# Mutating a minibinder against GrpE

An isoleucine surrounded by charged side chains on a helix marked this site on GrpE, a protein from candidate phyla bacteria. All structures and effects on binding described here came from computation, not experiment.

The target sequence, possibly a single domain: MTNTQDNTNTQDNTDIPDNTDNTEEKITEETQEVLELTDIEKLEEENKNLNDKLLRTTADIQNMKRRAIEERITARFDGAKNLLTPMVKTIDDLHRAFTHIPEDLQENKFIKSLQSIEESLTKTLVEQGVEFFGEVTEAFDANLHDSMMMDPNTEKNIIAQVFEKGVMLKGKVVRHAKVSVGSK

The 91-residue starting minibinder: DDDEEKLKRILKKVKEIAKELGLKDVFIFPKEDYTEVVIFVYDNEEIADKLVEKLKEFLSKEPNVRLSVYKEDGYVYISLIITNSGFNLTL

This is the structural model for those sequences.
Amino acid sequence: MTNTQDNTNTQDNTDIPDNTDNTEEKITEETQEVLELTDIEKLEEENKNLNDKLLRTTADIQNMKRRAIEERITARFDGAKNLLTPMVKTIDDLHRAFTHIPEDLQENKFIKSLQSIEESLTKTLVEQGVEFFGEVTEAFDANLHDSMMMDPNTEKNIIAQVFEKGVMLKGKVVRHAKVSVGSK
Amino acid sequence: DDDEEKLKRILKKVKEIAKELGLKDVFIFPKEDYTEVVIFVYDNEEIADKLVEKLKEFLSKEPNVRLSVYKEDGYVYISLIITNSGFNLTL
């Protein structure tokens, strides 16, 4: 309770200007009004404190949501990457083995069946959102490609040879392509 | 510069689409190679379908953005991966 609202400017809502006994009645009425204002000020302060706490708690919840979302996204991708990496490595090894098939076996039905299975595996990965990248003549990009060596016979900053295709899953890089880059 | 302006334009439009549908939970995760935007739609498949439809329409003009939709128990989680212009996705 503040005593700053002095008795001086008591404007009555009545037009009785010179009532000397108004002092005690005014003091009583002013005292009751000050008590009512004090209760209102307490409620306003509590309302402000509750609003401030609500704002802080809401911000904390948003930060917790953001952290939980980022952790979930990272865990989902890392789990898929950990499975996908060895699968792609095996497909690469299979594909490399097929380049060594003797010419007299190129039309062998069993070999053709194995090649079809490898193609089906690759197609299945593509259907799941896997993308392969890194082609000869593309521009080098350090976010996508690892330069293993320079090629003096190829235009500067152009992929000359692809040793290993890059892989991404739904727009996120799983592994960089391994390439040689022109230095001409 | 050009990549940063493209990113700002895409983010602005995504936020506008989300706001049109009354969606407040739009989270932006900048990374070195890309920016991921995540939107949650709780218990409202109709709103989730509208969001995906509007995003697909907008994104048909943006070749460096990937949209993924994950349906979970009680909500739909939409992910946008926005890559820099140097990102080359071969067919």
């Amino acid at each position: 309770m503040t005593n700053t609202q002095d008795n001086t400017n008591t404007q009555d809502n009545t037009d009785i200007p010179d009532n000397t006994d108004n002092t005690e009645e005014k003091i009583t009425e002013e005292t009751q009004e000050v008590l009512e204002l004090t209760d209102i000020e307490k409620l306003e302060e509590e309302n402000k404190n509750l609003n401030d706490k609500l704002l802080r708690t809401t911000a904390d919840i948003q930060n917790m949501k953001r952290r939980a979302i980022e952790e979930r996204i990272t865990a989902r991708f890392d789990g898929a990457k950990n499975l996908l990496t060895p699968m792609v490595k095996t497909i690469d090894d299979l594909h490399r083995a097929f380049t060594h098939i003797p010419e007299d076996l190129q039309e062998n039905k069993f070999i053709k069946s194995l090649q079809s299975i490898e193609e089906s595996l690759t197609k299945t990965l593509v259907e799941q959102g896997v993308e392969f990248f890194g082609e000869v003549t593309e521009a080098f990009d350090a976010n996508l490609h690892d330069s293993m060596m320079m090629d003096p016979n190829t235009e500067k900053n152009i992929i000359a040879q692809v040793f290993e295709k890059g892989v991404m899953l739904k727009g996120k890089v799983v592994r960089h392509a391994k390439v040689s880059v022109g230095s001409k | 510069d050009d990549d940063e302006e493209k990113l700002k334009r895409i983010l602005k439009k995504v936020k506008e689409i989300a706001k049109e549908l009354g969606l407040k939970d739009v989270f932006i995760f900048p990374k070195e190679d890309y920016t991921e935007v995540v939107i949650f739609v709780y218990d409202n498949e109709e709103i989730a379908d509208k969001l995906v439809e509007k995003l697909k329409e907008f994104l048909s003009k943006e070749p460096n953005v990937r949209l993924s939709v994950y349906k979970e128990d009680g909500y739909v989680y939409i992910s946008l991966i926005i890559t820099n212009s140097g990102f080359n996705l071969t067919l």

That isoleucine was the target's Ile69. The starting binder laid its four strands against it and neighbouring Ile73, with salt bridges around the edges, and also reached the target's loops at Asn143 and Gly171.

## Step 1. Isoleucine 28 to tyrosine

The binder's Ile28, on strand 1, made a backbone hydrogen bond to the target's Arg66. With tyrosine there, the design was less likely to bind, by the model. No reliable placement emerged. A backbone bond needs no particular side chain, so isoleucine may have helped by holding the strand in shape.

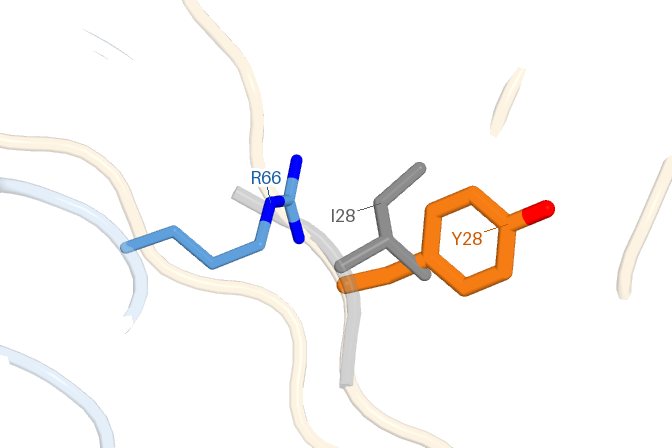
Isoleucine 28 to tyrosine, laid onto the earlier pose beside target Arg66, with the old side chain gray, the new one orange and target residues blue. Only one of the repeated predictions is pictured each time, with dashes for its possible hydrogen bonds; some don't hold up in repeat predictions, and the text doesn't count them.

## Step 2. Phenylalanine 87 to histidine

Phe87, in the binder's tail loop, rested against the target's Leu144. Histidine was expected to make a weaker binder. The complex became uncertain, plausibly because a polar ring is a poorer partner for leucine.

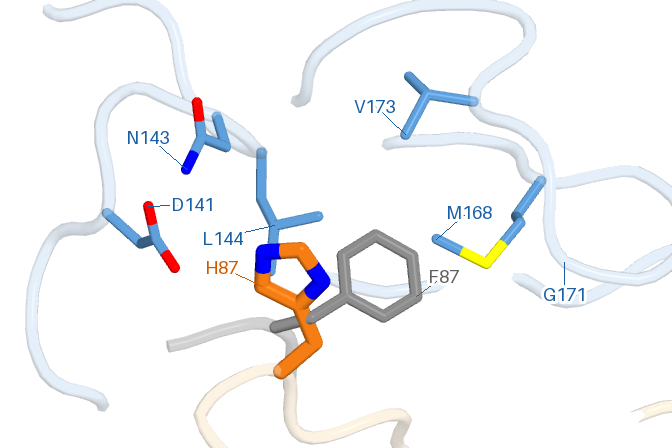
Phenylalanine 87 to histidine, with target residues including Leu144, Met168 and Val173.

## Step 3. Threonine 90 to leucine

Near the end of the same tail, Thr90 had no consistent contact with GrpE. The model rated the leucine variant less likely to bind. It could not place this variant with confidence, and the contacts offered no explanation.

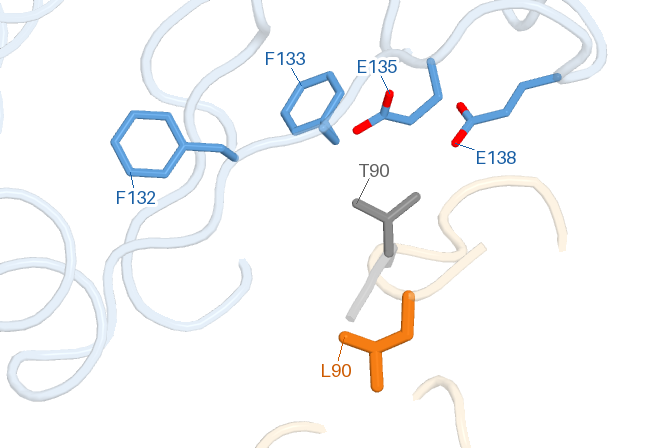
Threonine 90 to leucine, with target Phe132, Phe133, Glu135 and Glu138.

## Step 4. Phenylalanine 27 to leucine

On binder strand 1, Phe27 lay across the target's Lys65, Arg66 and Ile69. A weaker binder was expected from this mutation. No dependable pose remained, perhaps because leucine could not cover both the isoleucine and the long stems of the basic residues.

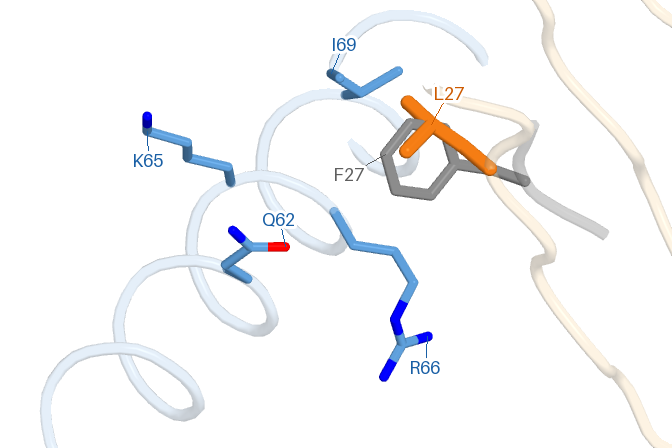
Phenylalanine 27 to leucine, with target Gln62, Lys65, Arg66 and Ile69.

## Step 5. Valine 38 to isoleucine

Val38, on binder strand 2, met the target's Ile69 and Ile73. Adding a methyl group left the design less likely to bind, by the model. Its placement was doubtful, suggesting little spare room at this spot.

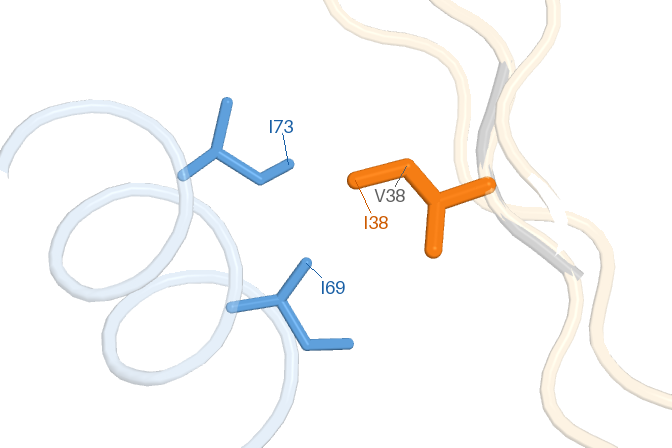
Valine 38 to isoleucine, laid onto the earlier pose with target Ile69 and Ile73.

## Step 6. Threonine 83 to valine

Thr83, on binder strand 4, only grazed the target's Gly171. The valine version was expected to be a weaker binder. It had no trustworthy pose. Since the two residues are similar in shape, the loss of polarity may have mattered.

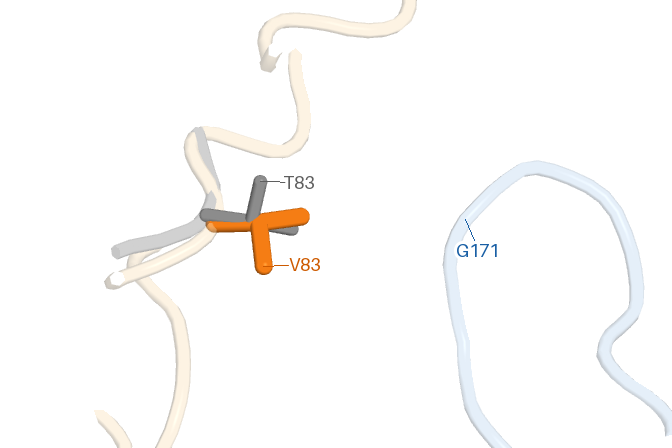
Threonine 83 to valine, overlaid on the earlier pose near target Gly171.

## Step 7. Tyrosine 34 to histidine

The ring of Tyr34, on binder strand 2, leaned on the target's Lys172. By the model, histidine made binding less likely. The docking became unclear, possibly because the smaller ring offered less surface to the lysine.

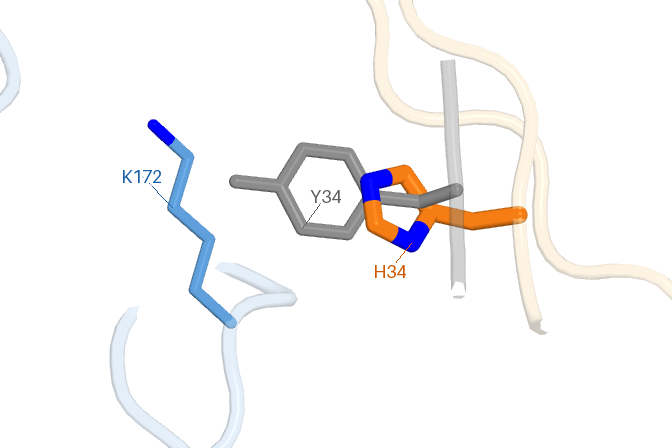
Tyrosine 34 to histidine, beside target Lys172.

## Step 8. Aspartate 33 to leucine

The binder's Asp33 sat in a loop against the target's Asn143. Leucine gave what was expected to be a weaker binder. No convincing complex formed; aspartate probably suited the turn and its polar neighbour better. The starting sequence remained the best design so far.

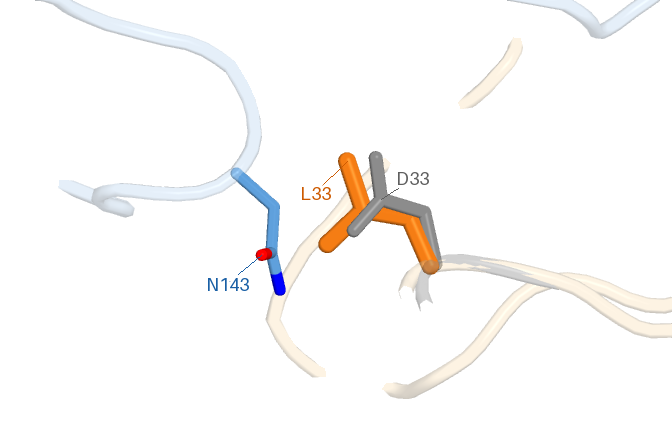
Aspartate 33 to leucine, laid onto the earlier pose beside target Asn143.

## Step 9. Tyrosine 70 to tryptophan

Tyr70, on binder strand 3, rested on the target's Arg76. With tryptophan the design was more likely to bind, by the model, and it became the best design so far.

Trp70 kept Arg76 and also reached the target's Phe77 and Lys170. Elsewhere, binder Ser68 met Lys170, while binder Glu36 lost its contact with target Ile73. The broader ring probably helped by covering more of the arginine and its surroundings.

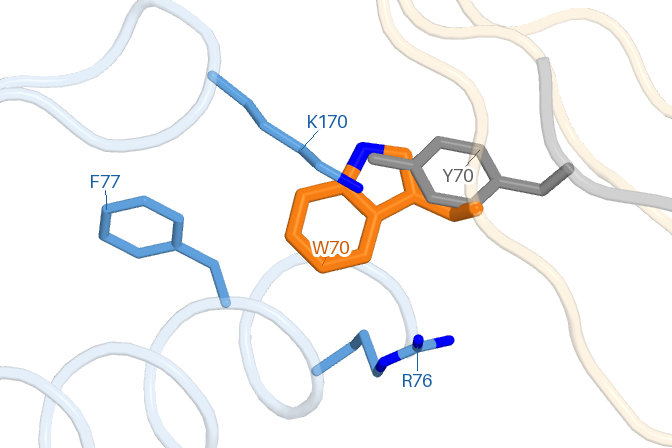
Tyrosine 70 to tryptophan, with target Arg76, Phe77 and Lys170.

## Step 10. Leucine 67 to methionine

Leu67, also on binder strand 3, made no lasting target contact. Compared with the Trp70 design, the methionine variant was expected to bind more weakly. Its pose was unreliable, which might reflect disturbed packing within the binder.

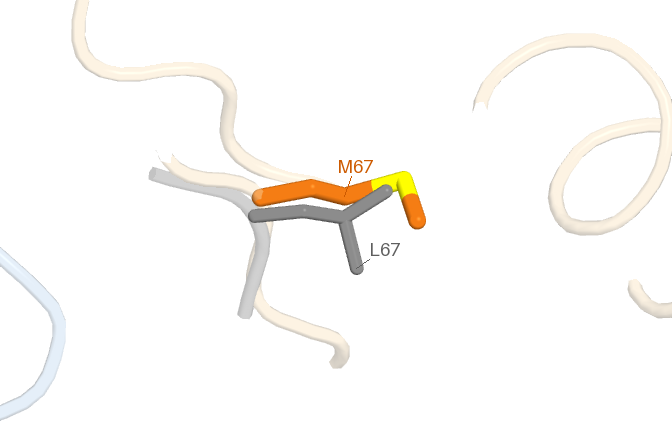
Leucine 67 to methionine, with no target residue close enough to draw.

## Step 11. Lysine 71 to phenylalanine

Further along that strand, Lys71 just brushed the target's Arg76. Phenylalanine made binding less likely, by the model. The ring's contact with Arg76 was equally marginal, so the interface did not explain the loss.

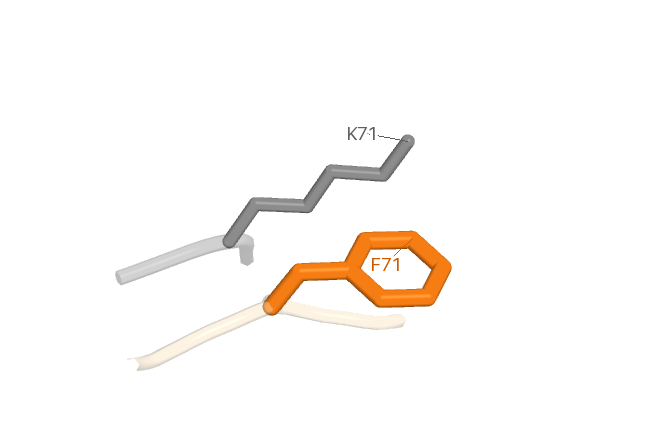
Lysine 71 to phenylalanine, with no target residue in drawing range.

## Step 12. Threonine 90 to asparagine

In the best design so far, binder Thr90 lightly touched the target's Glu131. Asparagine left the expected binding about the same and was not kept. Even that faint contact faded. Set beside the earlier leucine result, this hinted that the position preferred a polar residue without needing a target partner.

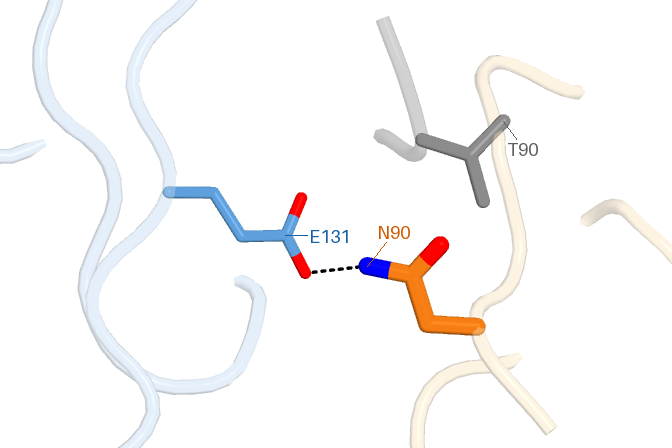
Threonine 90 to asparagine near target Glu131, with the old binder laid onto the new pose.

## Step 13. Phenylalanine 40 to leucine

Phe40, on binder strand 2, pressed against the target's Ile69. The leucine variant was expected to be a much stronger binder, and it was carried forward together with Trp70.

Leu40 still met Ile69, but the binder settled into a different position. Its Glu36 regained target Ile73, its Val38 picked up Ile69, and its Arg66 reached Lys170. In exchange, binder Trp70 left Lys170, Tyr77 left Ile73, and Glu72 lost its salt bridge to target Arg76. Removing the bulky ring may have let the sheet sit more comfortably on the helix.

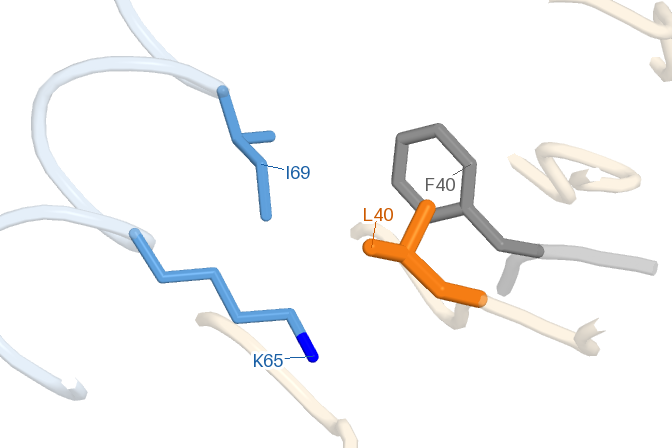
Phenylalanine 40 to leucine, with target Lys65 and Ile69.

## Step 14. Arginine 66 to tryptophan

The binder's own Arg66, on strand 3, lay against the target's Glu131, Lys170 and Gly171, forming a salt bridge with the glutamate. With tryptophan, the design was about as likely to bind as before, by the model, so arginine stayed. The ring touched the same residues without the salt bridge, and binder Ser68 lost Lys170. Covering this patch seemed to matter more than the charge.

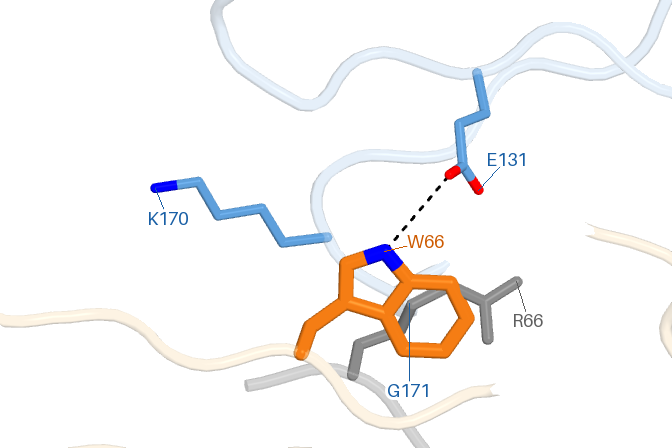
Binder arginine 66 to tryptophan, with target Glu131, Lys170 and Gly171.

## Step 15. Isoleucine 28 to aspartate

Binder Ile28 still made its backbone hydrogen bond to the target's Arg66. Aspartate was expected to weaken binding relative to the Leu40 design. Yet it kept that bond and added a salt bridge to the same arginine. As with tyrosine, losing a beta-branched side chain that favors strands may have been the cost.

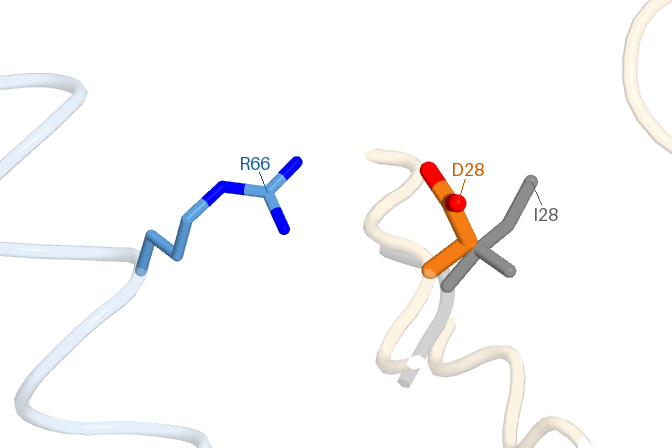
Isoleucine 28 to aspartate, beside target Arg66.

## Step 16. Isoleucine 81 to valine

On binder strand 4, Ile81 lay against the target's Gly171 and Lys172. Valine made the design more likely to bind, by the model, and joined the best design so far. The partners were unchanged, so the reason was uncertain; a shorter side chain may have fitted the turn more closely.

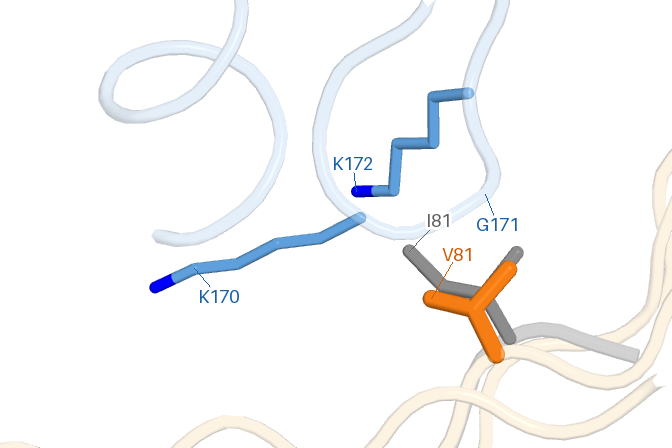
Isoleucine 81 to valine, with target Lys170, Gly171 and Lys172.

## Step 17. Threonine 83 to glutamine

Binder Thr83 by now rested against the target's Gly171. Glutamine was expected to give neither a stronger nor a weaker binder, and threonine was retained. The longer side chain only skimmed target Met168 and Gly171. Unlike the earlier valine it was polar, which may be why it was tolerated.

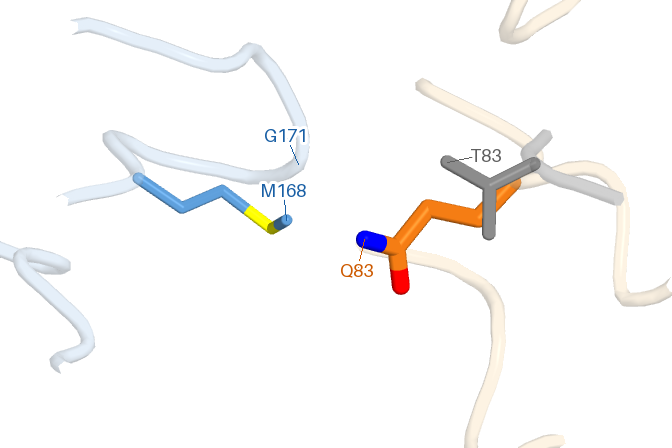
Threonine 83 to glutamine, with target Met168 and Gly171.

## What this target wants

The best design overall combined tyrosine 70 to tryptophan, phenylalanine 40 to leucine and isoleucine 81 to valine. It was far more likely to bind than the start, by the model, and its predicted interface was confident.

Its sequence: DDDEEKLKRILKKVKEIAKELGLKDVFIFPKEDYTEVVILVYDNEEIADKLVEKLKEFLSKEPNVRLSVWKEDGYVYISLVITNSGFNLTL

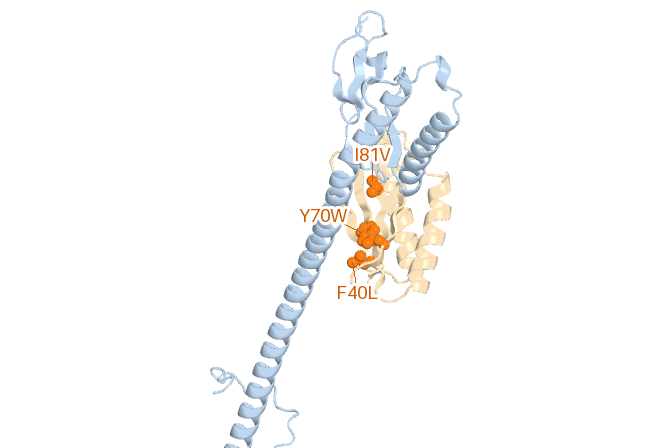
The whole final complex, with the target pale blue, the binder pale orange and side chains that differ from the start as orange spheres.

The predictions favored a closely fitted hydrophobic centre over the target's Ile69 and Ile73. On the binder, that meant aromatic Phe27 and Phe29 (the latter never varied), compact Val38 and Leu40, and a broad Trp70, which ended up against Ile73 and Arg76. Around the target's Gly171 and Lys172, they favored small Val81 and aromatic Tyr34, with Phe87 covering nearby Leu144 and Met168.

Salt bridges lined the final rim: binder Asp25 to target Lys65, Lys31 to Glu70, Glu36 to Lys172, Arg66 to Glu131, and Glu72 and Asp73 to Arg72. Only the Arg66 pair was tested directly, and it appeared replaceable. The predictions also favored keeping isoleucine at binder position 28, even over a residue that added a salt bridge.

They argued against extra bulk at binder positions 38, 40 and 81, histidine in place of the rings at 34 and 87, and the hydrophobic replacements tried at polar positions 33, 71, 83 and 90.